An antibody Fv against a bacterial four helix bundle protein

The starting design is an antibody Fv that sits against helices of a bacterial four helix bundle protein and an adjoining loop, with both VH and VL in contact.

Target: MKIQSYKDLIVWQKSMRLVTAVFELTSRFPQSELYGITSQMRRAAVSVPSNIAEASGRRSAKEYRQFYAISYGSVLELETQLLISQKLNFGDIHKYKDIYSLLIEVSKMLHVMTFDLRNKGLTTKHYDLSPKI

Starting design: VH: DVQLQESGPSLVKPSQTLSLTCSVTGDSVESDYWSWIRKFPGNRLEYMGFVLGGDSIKYNPSLKSRISITRDTSKNQYYLDLNSVTTEDTATYYCANTADGYWGQGTLVTVSA VL: DIVLTQSPATLSVTPGNSVSLSCRASQSVYDSLHWYQQKSHESPRLLIKYATELVSGIPSRFSGSGSGTDFTLSINSVETEDFGMYFCQQTMRFPVTFGGGTKLEIK

Predicted complex (target, then binder):
């Protein structure tokens, strides 16, 4: 069976859109935050698809789950940072809705891949798993 | 095809609470931006506040805690309460999702003795 | 609060001619500036979002330009249905604020 690229994963595709949305939002944050919350949010956002891609290069189920767990942790970090930045009135008021929507979808898919895959005996077939499962 | 419709009294006495209902179809009040905006005589628009999701509520500071926006997800409605009204609160009141450009038809509320 | 100043207050135009409406913000709103049309007895209608993005279903004779503090709504070849009030709105800083409006009327 031909191994599919991580780029075919819906969770990776949506996480790439999440990155773009976070960079767009934070581009309007106060300049004083460039090395503060702006940098932190951008780093957390980029970590999400990066660790999904890293998981695809692993052959053991343990390493595979480790990278999905790191990606999931980055989603939780980003969610907290979005709540903080919104409370502080940073960025365009209406840009948060689309980011939260993407973040919720990605969060649900990563939760399944991190926790529900523990019981499936993952070995060499992790590329075939659909986020909808 | 999101639709919003305001309902409530057209006349309120000074010092009373103005209470309005917005009925929403085509989307859920559980998510997205749901706001109240008013247009004074003379065409001045004032953004009163919004709710977003369960916990994100913002009120215009100009309303000084007189405002409350709440929702009822079982009825798919959200509400405006404006306490201690005066004649200066006479305006056309709109419910809106301004993020996506959906507005109700507006309801004129007159505050008069 | 960010103050949005619209000019002119009234603009008279013969149908078929083109016009430009100005909105100036008291501080930078980046591209978080939106344009509405409101005709008599109607609710506001969103025309342009984020300074330049034409809303789906809005005629292509409408366009927006500008960034920062200076913004323009342009109407090429004004049609009779275009007469009414035009408002700008900023969403960069809460509270959301609106301009005082420009009335577009037949000359």
């Amino acid at each position: 069976m031909k191994i599919q690229s991580y780029k075919d994963l819906i969770v990776w595709q949506k996480s790439m859109r999440l990155v773009t949305a976070v960079f767009e939002l934070t581009s309007r944050f106060p300049q004083s935050e460039l090395y503060g919350i702006t940098s932190q949010m951008r780093r957390a956002a980029v970590s999400v698809p990066s660790n999904i891609a890293e998981a695809s290069g692993r052959r053991s189920a343990k390493e595979y789950r480790q990278f999905y767990a790191i990606s999931y942790g980055s989603v939780l970090e980003l969610e907290t940072q979005l709540l903080i930045s919104q409370k502080l009135n940073f960025g365009d008021i209406h840009k948060y809705k689309d980011i939260y929507s993407l973040l919720i979808e990605v969060s649900k898919m990563l939760h399944v891949m991190t926790f529900d895959l523990r019981n499936k005996g993952l070995t060499t077939k992790h590329y075939d798993l659909s986020p909808k499962i | 095809d999101v639709q919003l419709q305001e309902s409530g009294p057209s006349l309120v006495k000074p010092s009373q609470t103005l209470s309005l209902t917005c009925s929403v179809t085509g989307d859920s009040v559980e998510s997205d931006y749901w706001s109240w905006i008013r247009k004074f005589p003379g065409n001045r628009l004032e953004y009163m506040g919004f709710v977003l999701g369960g916990d994100s509520i913002k009120y215009n500071p100009s309303l000084k805690s007189r405002i409350s926006i709440t929702r009822d997800t079982s009825k798919n409605q959200y509400y405006l309460d404006l306490n201690s009204v005066t004649t200066e609160d006479t305006a056309t009141y709109y419910c809106a999702n301004t993020a996506d450009g959906y507005w109700g038809q507006g309801t004129l509320v007159t505050v008069s003795a | 609060d960010i103050v949005l100043t619209q000019s002119p207050a009234t603009l008279s135009v013969t149908p078929g001619n083109s016009v430009s409406l100005s909105c100036r913000a008291s501080q930078s709103v980046y591209d978080s500036l939106h344009w509405y049309q409101q005709k008599s007895h109607e609710s506001p209608r969103l025309l342009i979002k984020y300074a330049t993005e034409l809303v789906s279903g809005i005629p292509s004779r409408f366009s927006g330009s500008g960034s920062g503090t200076d913004f323009t709504l342009s109407i090429n070849s004004v049609e009779t249905e275009d007469f009414g009030m035009y408002f700008c709105q900023q969403t960069m800083r809460f509270p959301v604020t609106f301009g005082g409006g420009t009335k577009l009327e037949i000359k």

Every structure and every effect on binding described here is a computational prediction, not a measurement. Numbering runs sequentially along each chain, without an antibody numbering scheme. Binder residues are marked VH or VL, and unmarked residues belong to the target.

VL meets the target's R28 and its loop around D92, while VH covers Q86 and the helical stretch from I93 to Y100. Each mutant is made from, and compared with, the reference, which is the best design so far and initially the starting one.

The first mutant carries VH Y33L in CDR-H1 and is predicted to bind more tightly. The tyrosine lay against target I93, H94 and K97 and hydrogen-bonded to the I93 backbone. Leucine gives up I93 but stays against H94 and K97, and VH A99 now also touches K97. A slimmer, nonpolar side chain may let the loops settle around the lysine's hydrocarbon stem. This mutant becomes the reference.

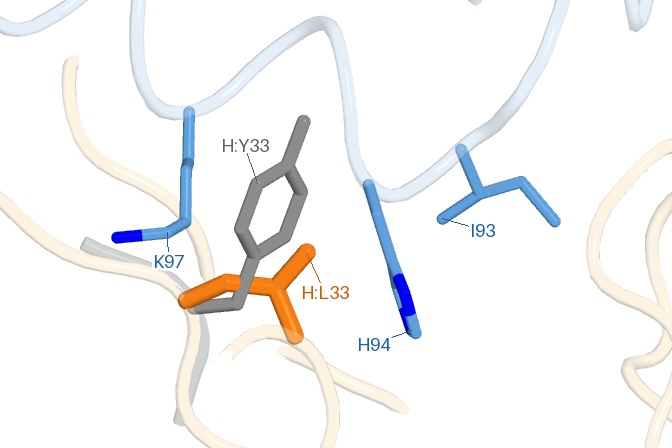
VH Y33L beside target I93, H94 and K97, with the old binder laid onto the new pose, the old side chain gray, the new one orange and target residues blue. In every panel, a dashed line is a polar contact in that particular model; a bond that most other predictions lack is treated as absent in the text.

Combining VH L52P with VL V96S gives a mutant predicted to bind more weakly. VH L52, in CDR-H2, nestled against target Y96, K97 and Y100, whereas proline only grazes Q86. VL position 96 merely brushes I93 with either side chain. A few contacts form elsewhere, but the VH D32 salt bridge to K97 and the VH S56 hydrogen bond to Q86 disappear. Lost leucine packing is the likelier cause, though the swaps are not separated.

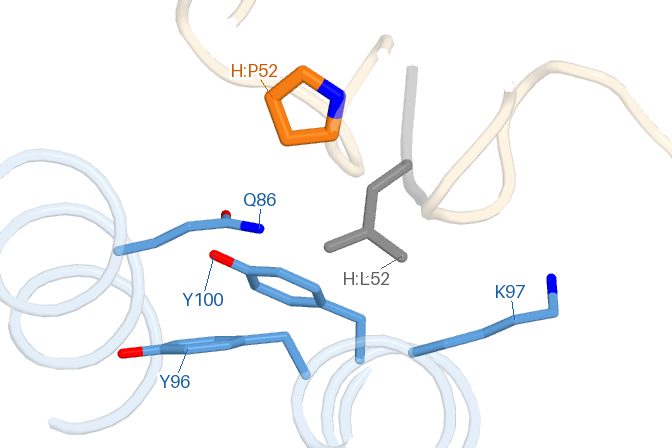
VH L52P with target Q86, Y96, K97 and Y100.

With VH G54E and VH A99E, predicted binding is much weaker. Position 54, in CDR-H2, goes from skimming target L83, Y100 and I104 to having no lasting contact. In CDR-H3, the new VH E99 keeps alanine's contact with H94 and forms a salt bridge with K97, but it also comes close to the target's D98. VH L33 loses H94, and VL Y50 loses its hydrogen bond to D92. Repulsion from D98, or a charge beside the nonpolar patch at position 54, may outweigh the new salt bridge.

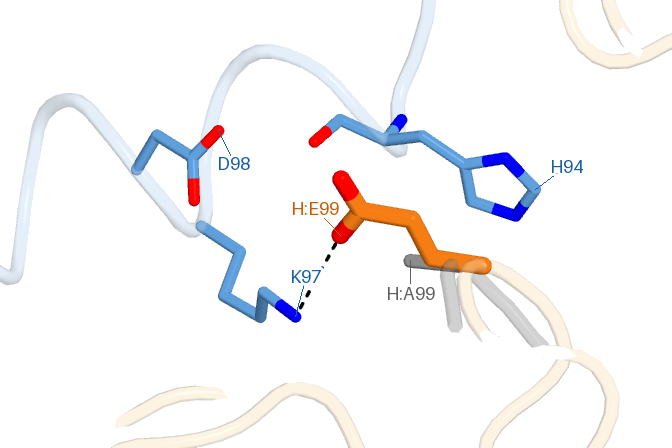
VH A99E with target H94, K97 and D98.

The pair VL S32N and VL Y50D is predicted to weaken binding. In CDR-L1, asparagine preserves serine's hydrogen bond to target D92 and adds some packing. In CDR-L2, the tyrosine both hydrogen-bonded to D92 and rested against D92 and K95. Aspartate pairs with K95 instead, but puts a negative charge beside D92, probably a poor trade for the ring and its hydroxyl.

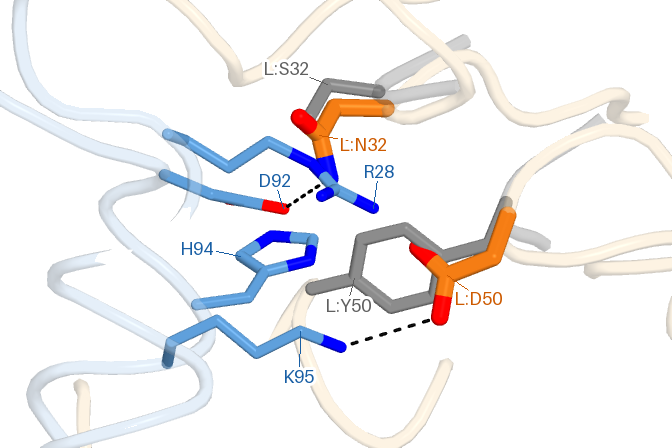
VL Y50D and VL S32N with target R28, D92, H94 and K95.

VH D55S, in CDR-H2, leaves predicted binding about the same. Neither side chain holds a contact with the target, so removing this charge seems to matter little, even though VH L33 slips off H94. The reference is unchanged.

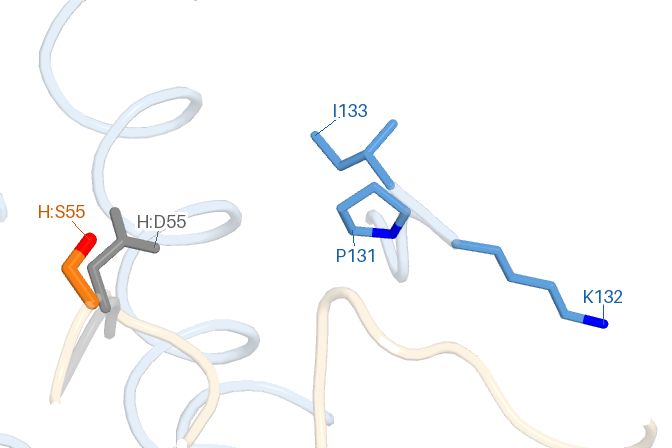
VH D55S with target P131, K132 and I133.

The mutant VH I57Y is predicted to bind about as tightly as the reference. This CDR-H2 position engages the target with neither isoleucine nor tyrosine, so the larger ring apparently has nothing to offer. The swap is not kept.

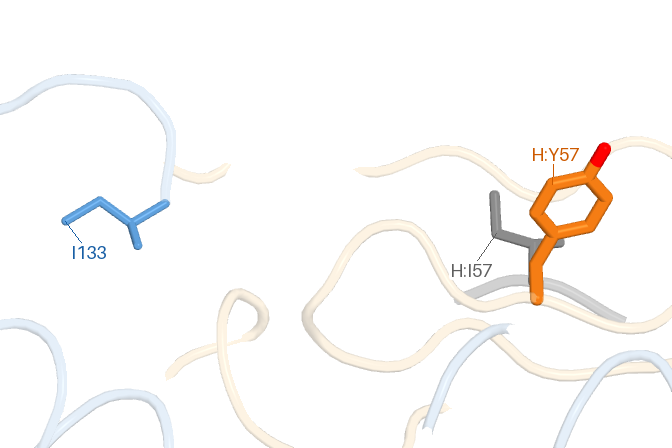
VH I57Y with target I133.

Swapping in VL Y30V and VL R93W yields weaker predicted binding. The CDR-L1 tyrosine lay against target R28, which the short valine hardly reaches. In CDR-L3, arginine only brushed N89 and I93, and tryptophan finds no stable contact. VL Y50 also loses its hydrogen bond to D92, VL M92 leaves G91 and VL F94 leaves I93. Aromatic rings pack well against arginine, so losing this one may loosen the surrounding VL contacts.

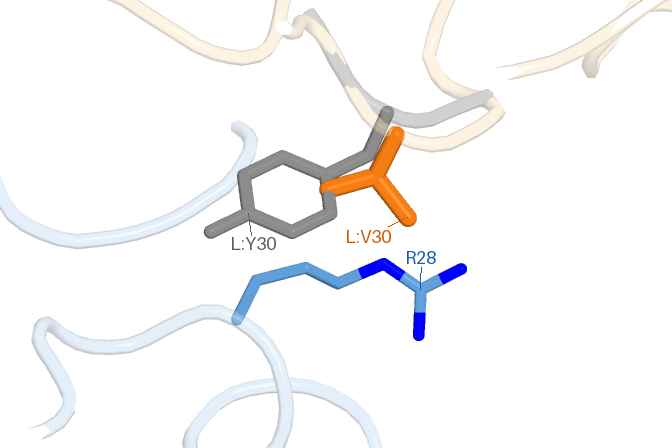
VL Y30V with target R28.

A mutant with VL Y30T and VL Y50F is predicted to bind much more weakly. Threonine replaces the ring's packing against target R28 with a hydrogen bond. Phenylalanine still lies against D92 and K95 but has no hydroxyl to donate to D92. Contacts from VH L33 to H94, VL M92 to G91 and VL F94 to I93 also go, while VL V96 gains one with I93. The result suggests that the ring at position 30, the hydroxyl at position 50, or both are hard to replace.

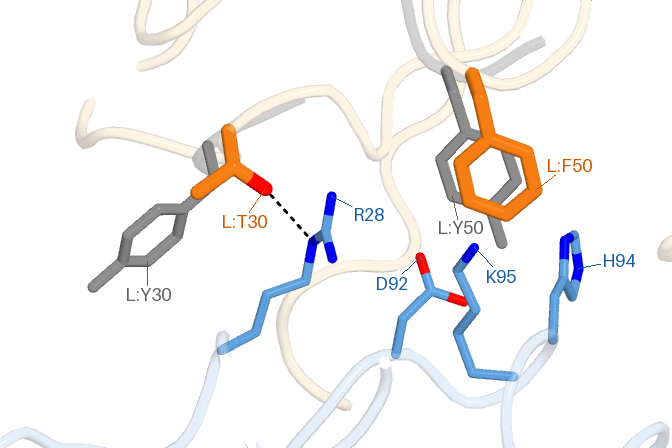
VL Y50F and VL Y30T with target R28, D92, H94 and K95.

For VH G54F with VL D31W, the prediction is far weaker binding, and the Fv adopts a different pose. VL D31, in CDR-L1, formed a salt bridge with target R28, whereas the tryptophan lies against V112 and D116. VH F54 ends up just grazing R17, away from the patch that glycine skimmed. The missing salt bridge or the bulk of either ring could have displaced the Fv.

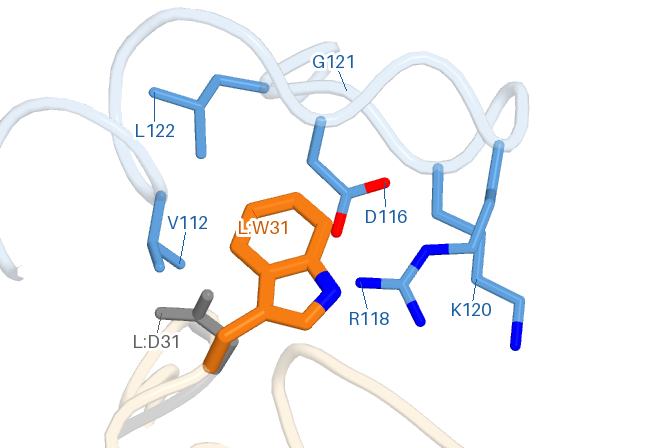
VL D31W with target V112, D116, R118, K120, G121 and L122, the old binder laid onto the new pose.

Together, VH G54L and VH D55M are predicted to tighten binding. Position 54 had only skimmed the target and now makes a backbone hydrogen bond to Y100. Methionine reaches L82, L83 and Y100, where aspartate had no steady partner. Since serine at position 55 made no difference, covering this nonpolar patch probably matters more than removing the charge, although the share of each swap is unknown. Both join VH L33 in the new reference.

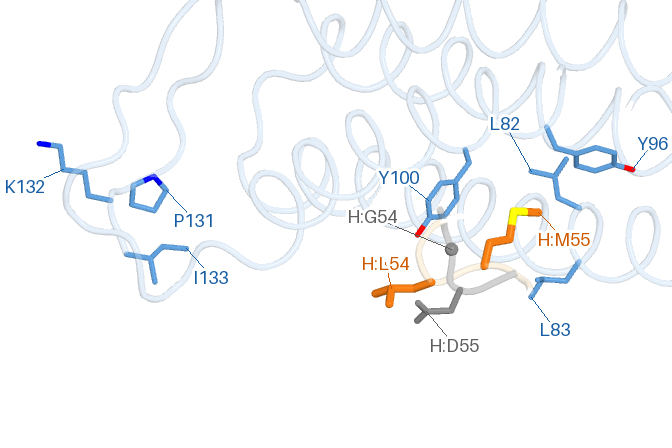
VH D55M and VH G54L with target L82, L83, Y96, Y100, P131, K132 and I133.

The mutant bearing VH L33M and VL M92H is predicted to bind more tightly. In the reference, VH L33 lies against only K97, while the longer, flexible methionine reaches I93 as well. In CDR-L3, VL M92 packed against R28 and G91, and histidine makes just glancing contact with those residues and D92. The contacts point to VH M33 as the source of the gain, but neither swap is tested alone. This mutant takes over as the reference.

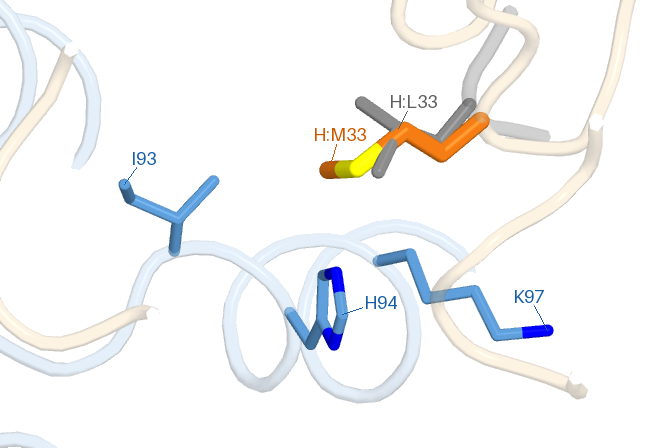
VH L33M with target I93, H94 and K97.

Adding VH G53A and VL Y30D weakens predicted binding. Alanine presses against target Y100, which the CDR-H2 glycine only brushed, but VH L52 loses its contact with that ring and VH L54 its hydrogen bond. VL D30 scarcely touches R28, despite their opposite charges. VH K58 gains a hydrogen bond to N89 as VL F94 loses one. Crowding at Y100 may contribute, as may the loss of the tyrosine against R28.

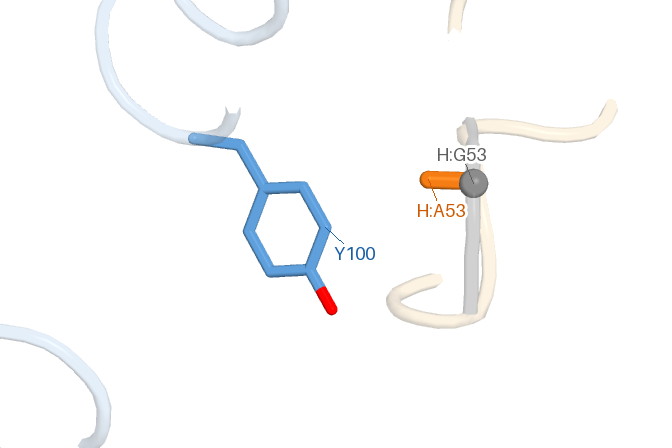
VH G53A with target Y100.

VH L52T with VH D100S is predicted to bind more weakly than the reference. Threonine keeps target Y100 but does not span to Y96 and K97 as leucine did. In CDR-H3, serine reduces the salt bridge with K97 to a hydrogen bond. VH L54 trades its hydrogen bond for packing against E79, Y100 and L103, while VH M33 loses K97 and VH M55 loses L83. Both swaps loosen the hold on K97, which may explain the result.

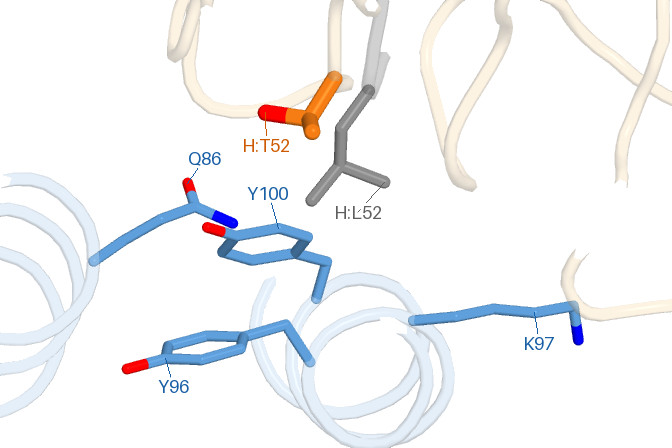
VH L52T with target Q86, Y96, K97 and Y100.

With VH G53S and VL T52S, predicted binding is essentially unchanged. VH S53 loses glycine's faint contact with target Y100, and VL position 52, in CDR-L2, stays clear of the target either way. The backbone hydrogen bond from VH L54 to Y100 vanishes too, which suggests that it is dispensable. Neither swap is carried forward.

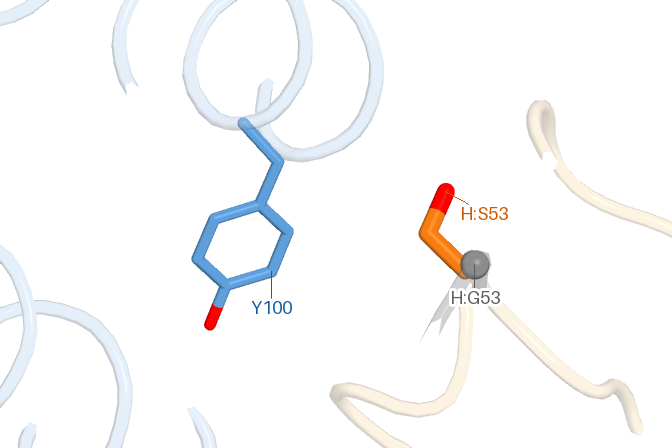
VH G53S with target Y100.

The best design overall differs from the start by VH Y33M, VH G54L, VH D55M and VL M92H. It is predicted to bind much more tightly than the starting Fv, and its interface is modelled with confidence.

Final design: VH: DVQLQESGPSLVKPSQTLSLTCSVTGDSVESDMWSWIRKFPGNRLEYMGFVLGLMSIKYNPSLKSRISITRDTSKNQYYLDLNSVTTEDTATYYCANTADGYWGQGTLVTVSA VL: DIVLTQSPATLSVTPGNSVSLSCRASQSVYDSLHWYQQKSHESPRLLIKYATELVSGIPSRFSGSGSGTDFTLSINSVETEDFGMYFCQQTHRFPVTFGGGTKLEIK

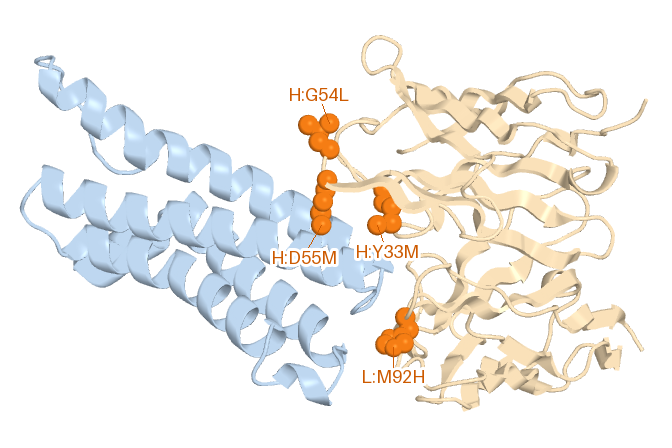
The whole final complex, with the target pale blue, the binder pale orange and side chains that differ from the start as orange spheres.

On the VH side, the predictions favor nonpolar, adaptable side chains against the target's helices: methionine at 33 for I93 and K97, leucine at 52 for Y96, K97 and Y100, and leucine at 54 with methionine at 55 for the patch of L82, L83 and Y100. The best design also keeps salt bridges from VH D32 and VH D100 to K97, and a small VH A99 against H94 and K97. On the VL side, they favor tyrosine at 30 and aspartate at 31 for R28, and tyrosine at 50, with its hydroxyl, for D92, supported by hydrogen bonds from VL S32 and VL T91.

The predictions disfavor acidic side chains close to target D92 or D98, even when these reach a lysine, as well as shorter replacements for VH L52 or VL Y30, and glutamate or phenylalanine at VH 54. These cautions all come from paired swaps, so blame for any single one remains an inference. Swaps that stay out of contact with the target, like those at VH 57 and VL 52, offer little predicted gain.